Q: What surface of the target does this binder cover?

A: A mostly helical patch on a histidine kinase/HSP90-like ATPase domain-containing protein from Saccharomonospora, where acidic side chains lie beside leucines and a methionine. All structures and binding effects here are computational predictions, not measurements.

Q: Here is the target: MSNRTVEVTVEADPLLVPVVRNVAADLAIRLDLQLDTIADLRLAVDETCGLLLARAATPTTLRTRFTLGDGTITARTELCCREGTALPDNGLGWHMLTALVRSVRCYHTCGAGGEKLAVIEFTTGDL

And the starting binder, a 66-residue minibinder: DIEFLLRAFRLATGYSEDNDLELLKALLEFIKTGKFKGIGKKFYEFVKKYYEENKEEFKKKLKELQ

Computed backbone of the complex, before any changes:
């Protein structure tokens, strides 16, 4: 059983978040996930992007890699964040995100050009 | 913060009315009835739990908007 991936890259602009959300929904439909799960996934993508955009070092790009497992979607979203920004791990939005998905984590990492990236990665599915 | 929940609810439902009082009333009705068309079960459970833990905040917000 091989995992398939889809990667979406957009300008880090709130107006483009629906593109990322729509890709997530399409992939969930292809996995035959329940409508209930797809609705929560759409909101999880919105919240993920919103939390990261609030910390973005503009101009930057927002990139999401979707990995399809056996009845699961893992979404890893990243963007270049401003130096000194805290991870989004303690607000009502983060708490909602943890409730919407099976699991989620956030971390900083280093980009290929040395830039600081903020990452949120979640996994969800019908169960 | 209820303002966050109102924004999340508006996003989840596509509710376009710019009247925060009507939006809050719709949210409260959603909490009461549990109707999920276009809304996921986990979002509902999150909102319901927040409401149960913060009822006074909702009462205060309702008074502010009336």
């Amino acid at each position: 059983m091989s995992n398939r991936t889809v990667e979406v890259t957009v300008e880090a602009d709130p107006l483009l978040v629906p593109v990322v959300r729509n890709v997530a929904a399409d992939l969930a439909i292809r996995l035959d996930l329940q409508l209930d799960t797809i609705a929560d996934l759409r909101l999880a993508v919105d919240e993920t992007c919103g939390l990261l955009l609030a910390r973005a070092a503009t101009p930057t790009t927002l990139r999401t890699r979707f990995t399809l497992g056996d009845g699961t979607i893992t979404a890893r979203t990243e963007l270049c964040c401003r130096e000194g920004t805290a991870l989004p791990d303690n607000g009502l939005g983060w708490h909602m995100l943890t409730a919407l998905v099976r699991s989620v984590r956030c971390y900083h990492t280093c980009g290929a050009g040395g830039e600081k990236l903020a990452v949120i990665e979640f996994t969800t599915g019908d169960l | 913060d209820i303002e966050f929940l109102l924004r999340a609810f508006r996003l989840a439902t596509g509710y376009s009315e710019d009247n925060d009082l009507e939006l809050l009333k719709a949210l409260l009705e959603f909490i009461k009835t549990g109707k999920f068309k276009g809304i996921g079960k986990k979002f509902y459970e999150f909102v319901k739990k927040y409401y149960e833990e913060n009822k006074e905040e909702f009462k205060k917000k309702l008074k502010e908007l009336q």

Would the E3D+E45K+K59E mutant outcompete the start for the target?

A: Yes, it is predicted to, and it becomes the running best. None of these binder positions steadily touches the target before or after, so contacts don't explain the gain.

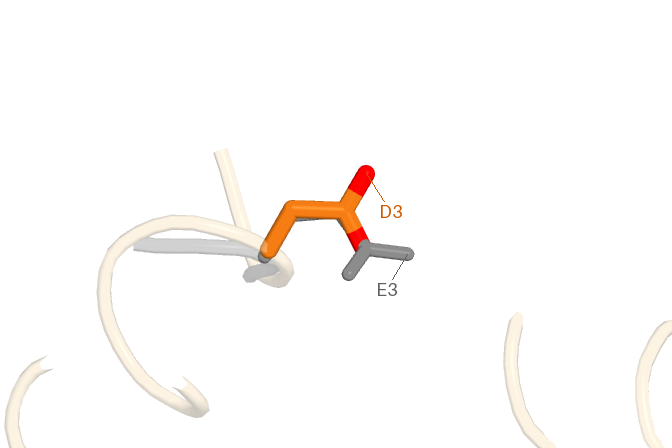
E3D, with no target residue near enough to draw; close-ups show old side chains in gray, new ones in orange and target residues in blue. Each close-up shows one of several predicted models, with close polar atoms joined by dashes; only those that persist from model to model count as bonds in the text.

Q: After F4M, how well does the binder bind?

A: Probably about as well as before, so the change is not kept. In the binder's first helix, methionine covers the same target residues as phenylalanine: E47, L92, G93 and M96. An aromatic ring seems dispensable here.

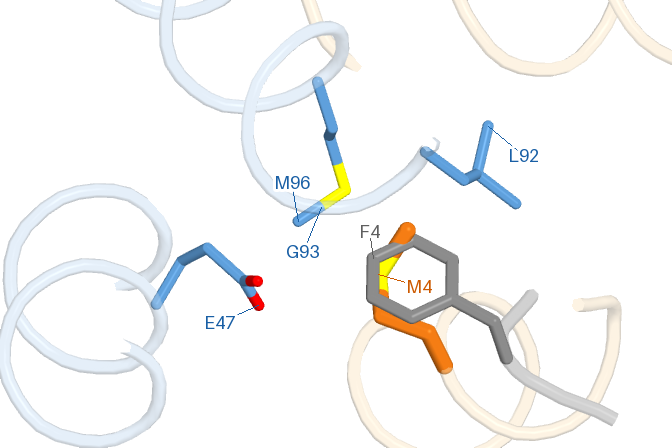
F4M with target E47, L92, G93 and M96.

Q: Does K41E bind better or worse than the running best?

A: Neither, by prediction, and lysine stays. This residue in the binder's third helix keeps its backbone hydrogen bond to target D36, which may matter more than the like charge now beside that aspartate.

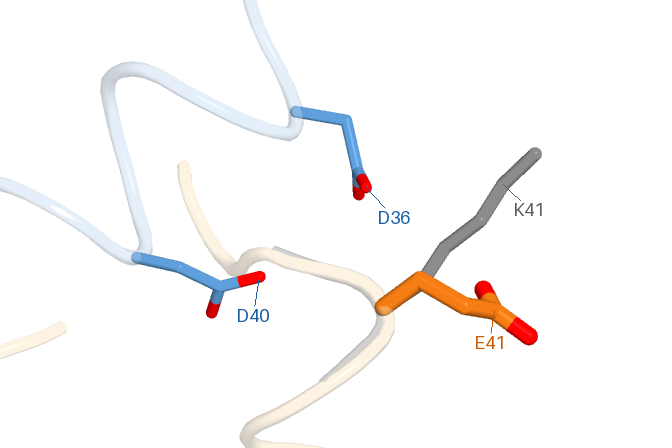
K41E with target D36 and D40.

Q: Can I order G40Y without losing binding?

A: No, predicted binding drops sharply. The binder's loop glycine only grazes target D36, A39 and D40. Tyrosine rests on A39, but binder K42 and F43 lose their backbone hydrogen bonds to target D40. The bulk probably keeps that backbone from approaching.

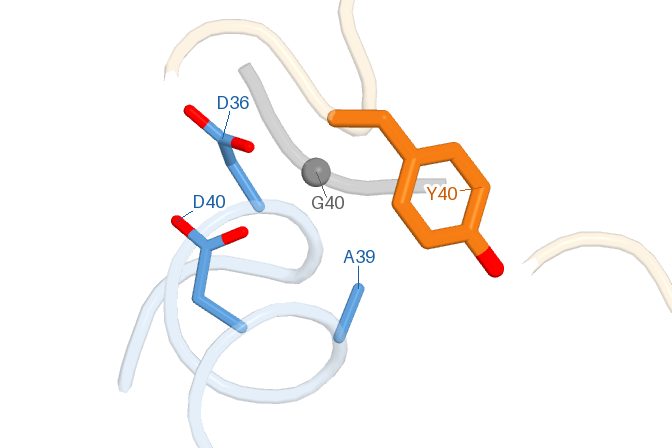
G40Y with target D36, A39 and D40.

Q: Does K41I+F46L improve, impair or maintain binding?

A: It likely impairs it severely. Binder K41 bonds to target D36, and binder F46, also in the third helix, lies against target L92, H95, M96 and A99. The mutant has no reliable modelled placement, so neither change can be singled out.

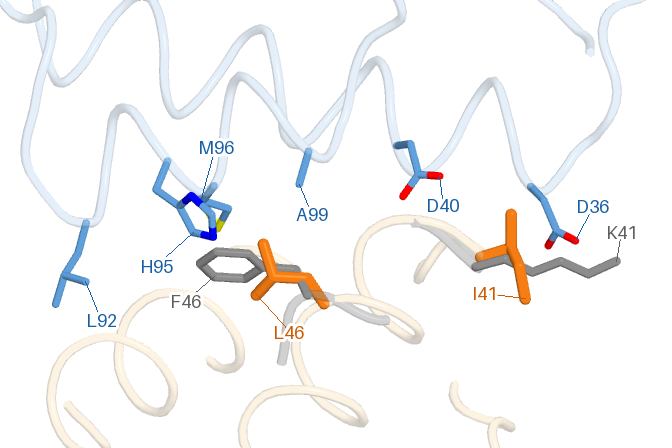
K41I+F46L with target D36, D40, L92, H95, M96 and A99.

Q: What does F4R+A12E+K41E do to affinity?

A: It reduces predicted affinity. Binder R4 forms a salt bridge with target E47 but leaves M96. The new glutamates at 12 and 41 sit near target D40 and D36, respectively, and the backbone bonds to both disappear. Repulsion is a plausible cause, though K41E alone is tolerated.

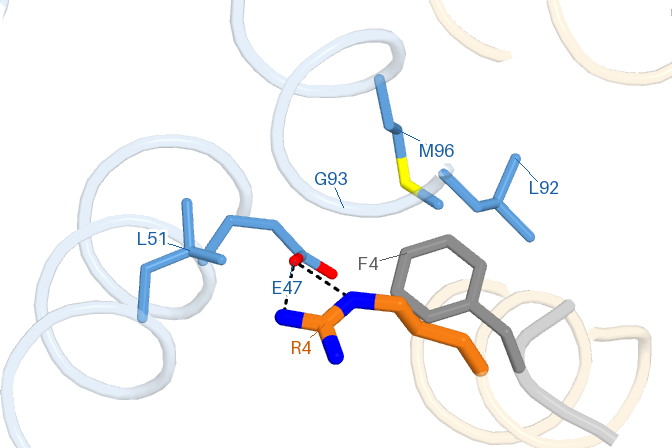
F4R with target E47, L51, L92, G93 and M96.

Q: Would I39G+F46Y+Y50Q outcompete the running best?

A: No, it is expected to lose. Binder loop position 39 stays at the fringe, while Y46 and Q50 both give up contact with target L92. More polar side chains may suit that greasy spot poorly.

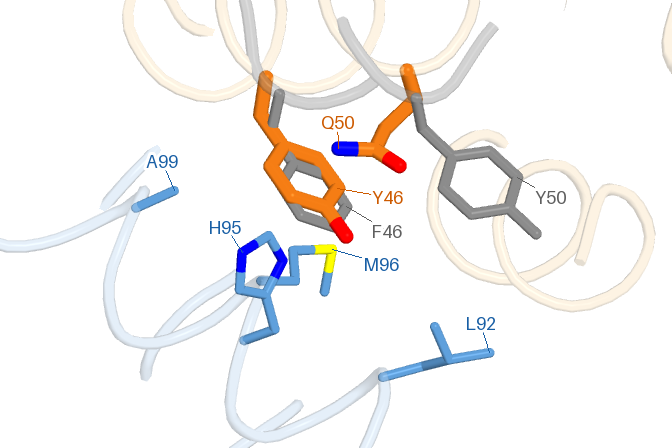
F46Y+Y50Q with target L92, H95, M96 and A99.

Q: How well does the binder bind after K41P?

A: Probably less well. Proline still touches target D36, but the backbone hydrogen bond is gone. Unlike lysine or glutamate, proline has no backbone NH to donate, which may explain the loss.

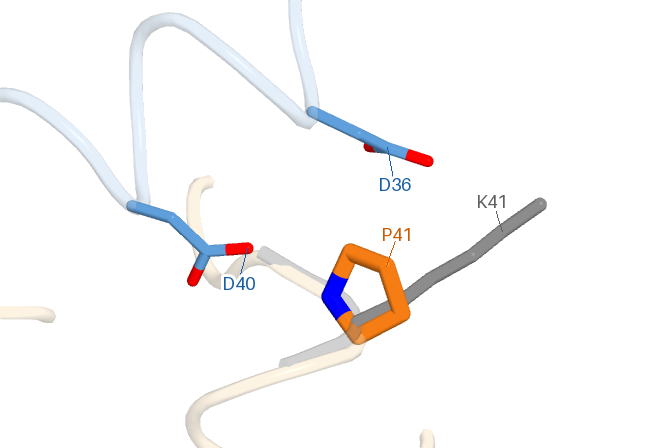
K41P with target D36 and D40.

Q: Is F4Y+F46H better or worse than the running best?

A: Worse, in the prediction. Binder Y4 loses target E47 and G93, H46 loses target L92 and H95, and binder Y50 also leaves L92. Thinner hydrophobic packing may be responsible, though the two changes aren't separated.

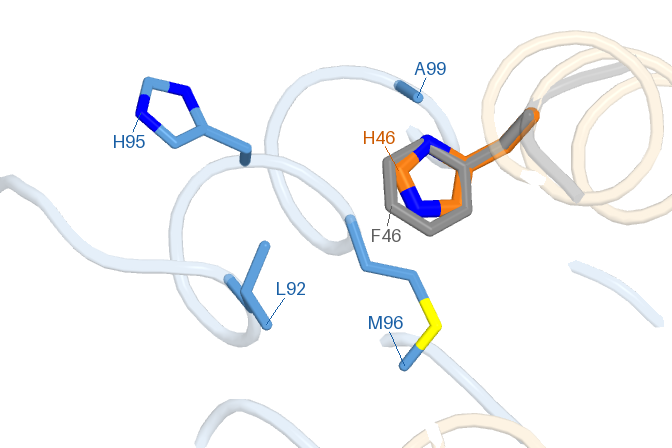
F46H with target L92, H95, M96 and A99.

Q: Is A12V+G40P safe to order?

A: No, binding likely falls a long way. Valine keeps alanine's contact with target L43. Proline presses against target A39 and D40, and binder K42 loses its backbone bond to D40. The resemblance to G40Y suggests this loop needs glycine's small size or flexibility.

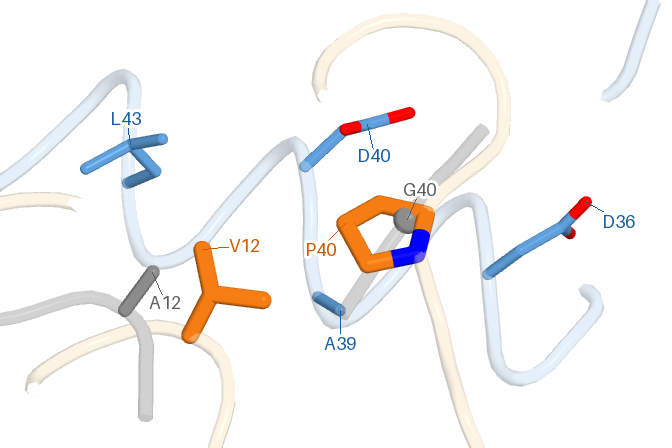
A12V+G40P with target D36, A39, D40 and L43.

Q: What is your estimate for I39P?

A: It likely improves binding, and becomes the running best. Isoleucine brushes target D36 and A39, proline only A39, while binder L11 replaces A12 against target L43. These shifts explain little; proline may stiffen the loop in a useful shape.

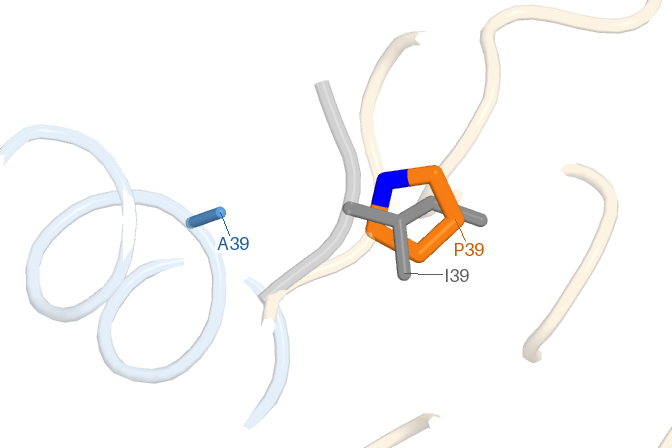
I39P with target A39.

Q: What does K42L+F43L do to affinity?

A: It lowers computed affinity. Both third-helix residues keep their backbone bonds to target D40, and L42 adds target L127. However, binder L43 no longer reaches target M96, and binder K41 loses its bond to target D36. The smaller side chain at 43, or the lost positive charge beside D40, could be responsible.

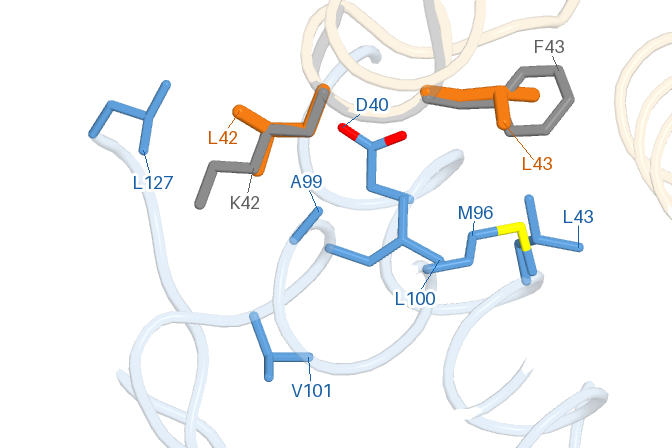
K42L+F43L with target D40, L43, M96, A99, L100, V101 and L127.

Q: Would F46I outcompete the running best?

A: No, it is predicted to lose badly. Isoleucine retains target M96 and A99 and gains L100, but abandons L92 and H95; binder K41's bond to target D36 also goes. Hydrophobicity alone seems insufficient without the ring's reach and flat shape.

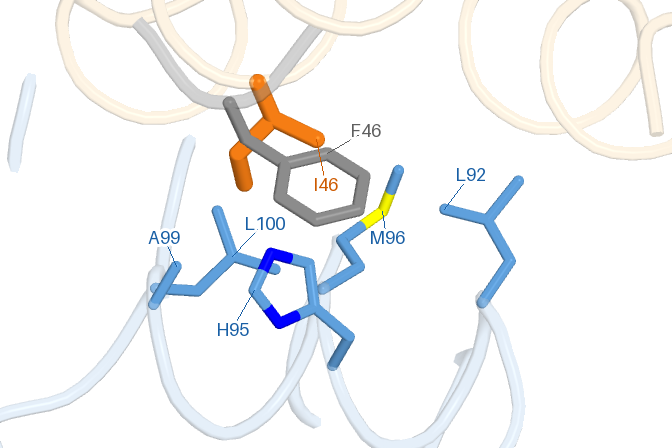
F46I with target L92, H95, M96, A99 and L100.

Q: After F4V+K37P, how well does it bind?

A: Probably better, making this the running best. Valine keeps target L92 and M96 but releases E47 and G93, and binder R7 gains salt bridges to target D46 and E47. The smaller residue may make room for that arginine. Binder position 37 has no steady contact either way, but proline could help by shaping its loop.

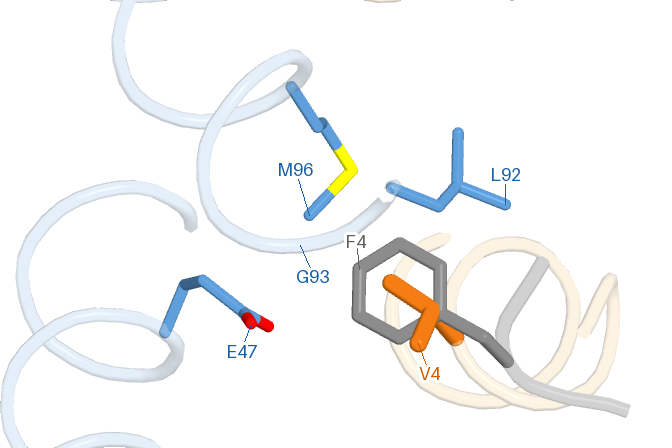
F4V with target E47, L92, G93 and M96.

Q: Does F46S bind better or worse?

A: Far worse, by prediction, with no dependable docked arrangement. Small, polar serine presumably cannot replace the ring's coverage of target L92, H95, M96 and A99.

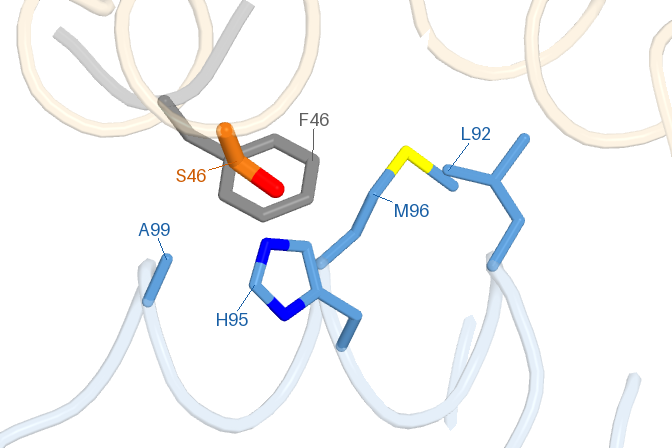
F46S with target L92, H95, M96 and A99.

Q: Can I order L5Y without giving up binding?

A: No, binding likely drops. This first-helix leucine touches target L92, and tyrosine touches M96 as well. The added contact doesn't explain the loss; the larger ring may fit awkwardly.

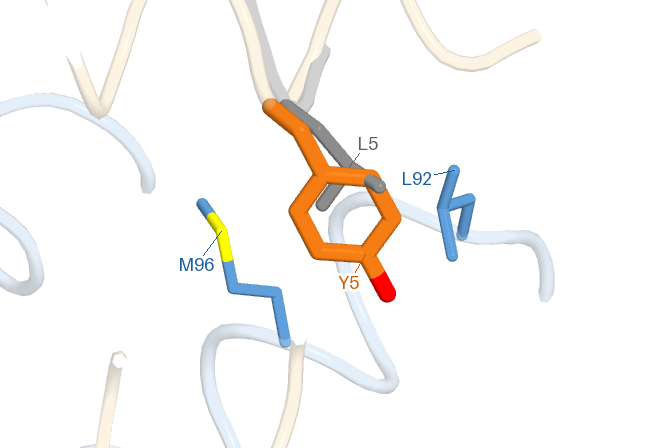
L5Y with target L92 and M96.

Q: Does K41E+F46S+Y50R improve, impair or maintain binding?

A: It likely impairs it greatly, and the binder cannot be placed with confidence. The changes affect residues facing target D36 and the patch around L92. F46S alone does similar damage, so this says little about Y50R.

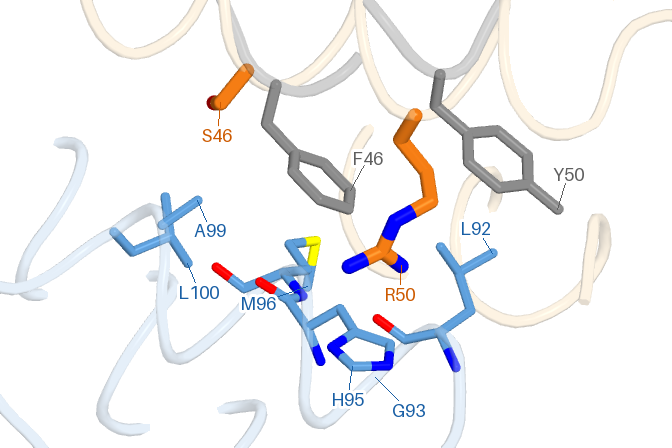
F46S+Y50R, laid onto the earlier design's pose, with target L92, G93, H95, M96, A99 and L100.

Q: Which design comes out best overall?

A: The one carrying E3D+F4V+K37P+I39P+E45K+K59E. It is predicted to bind far better than the start, with a confidently modelled interface.

Its sequence is: DIDVLLRAFRLATGYSEDNDLELLKALLEFIKTGKFPGPGKKFYKFVKKYYEENKEEFEKKLKELQ

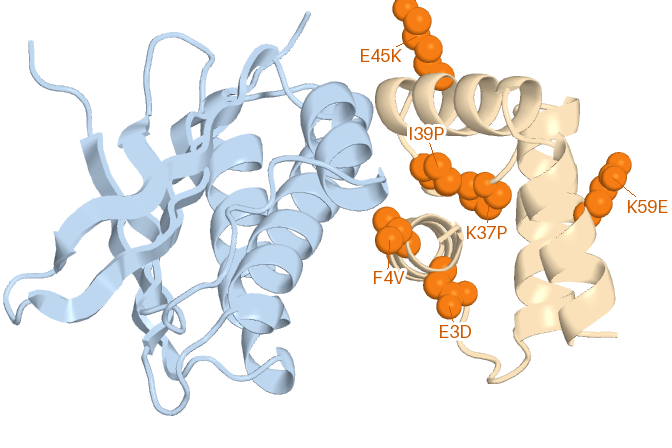
The final complex, with the target pale blue, the binder pale orange and side chains that differ from the start as orange spheres.

Q: What does this target want from a binder?

A: The predictions favor hydrophobic coverage of target L43, L92 and M96. Phenylalanine at binder 46 is the clearest preference, since every mutant replacing it fares worse. Binder F43 and Y50 flank it, though neither is changed alone. In the first helix, modest nonpolar residues suit the surface: V4, L5, A8, L11 and A12.

On the acidic side, the predictions favor backbone hydrogen bonds from binder 41–43 to target D36 and D40, with glycine at binder 40 and proline at 39. Binder R7 supplies a positive partner for target D46 and E47.

They argue against bulk or rigidity at binder 40, proline at 41, tyrosine at 5 and, more tentatively, several added negative charges facing the target's aspartates.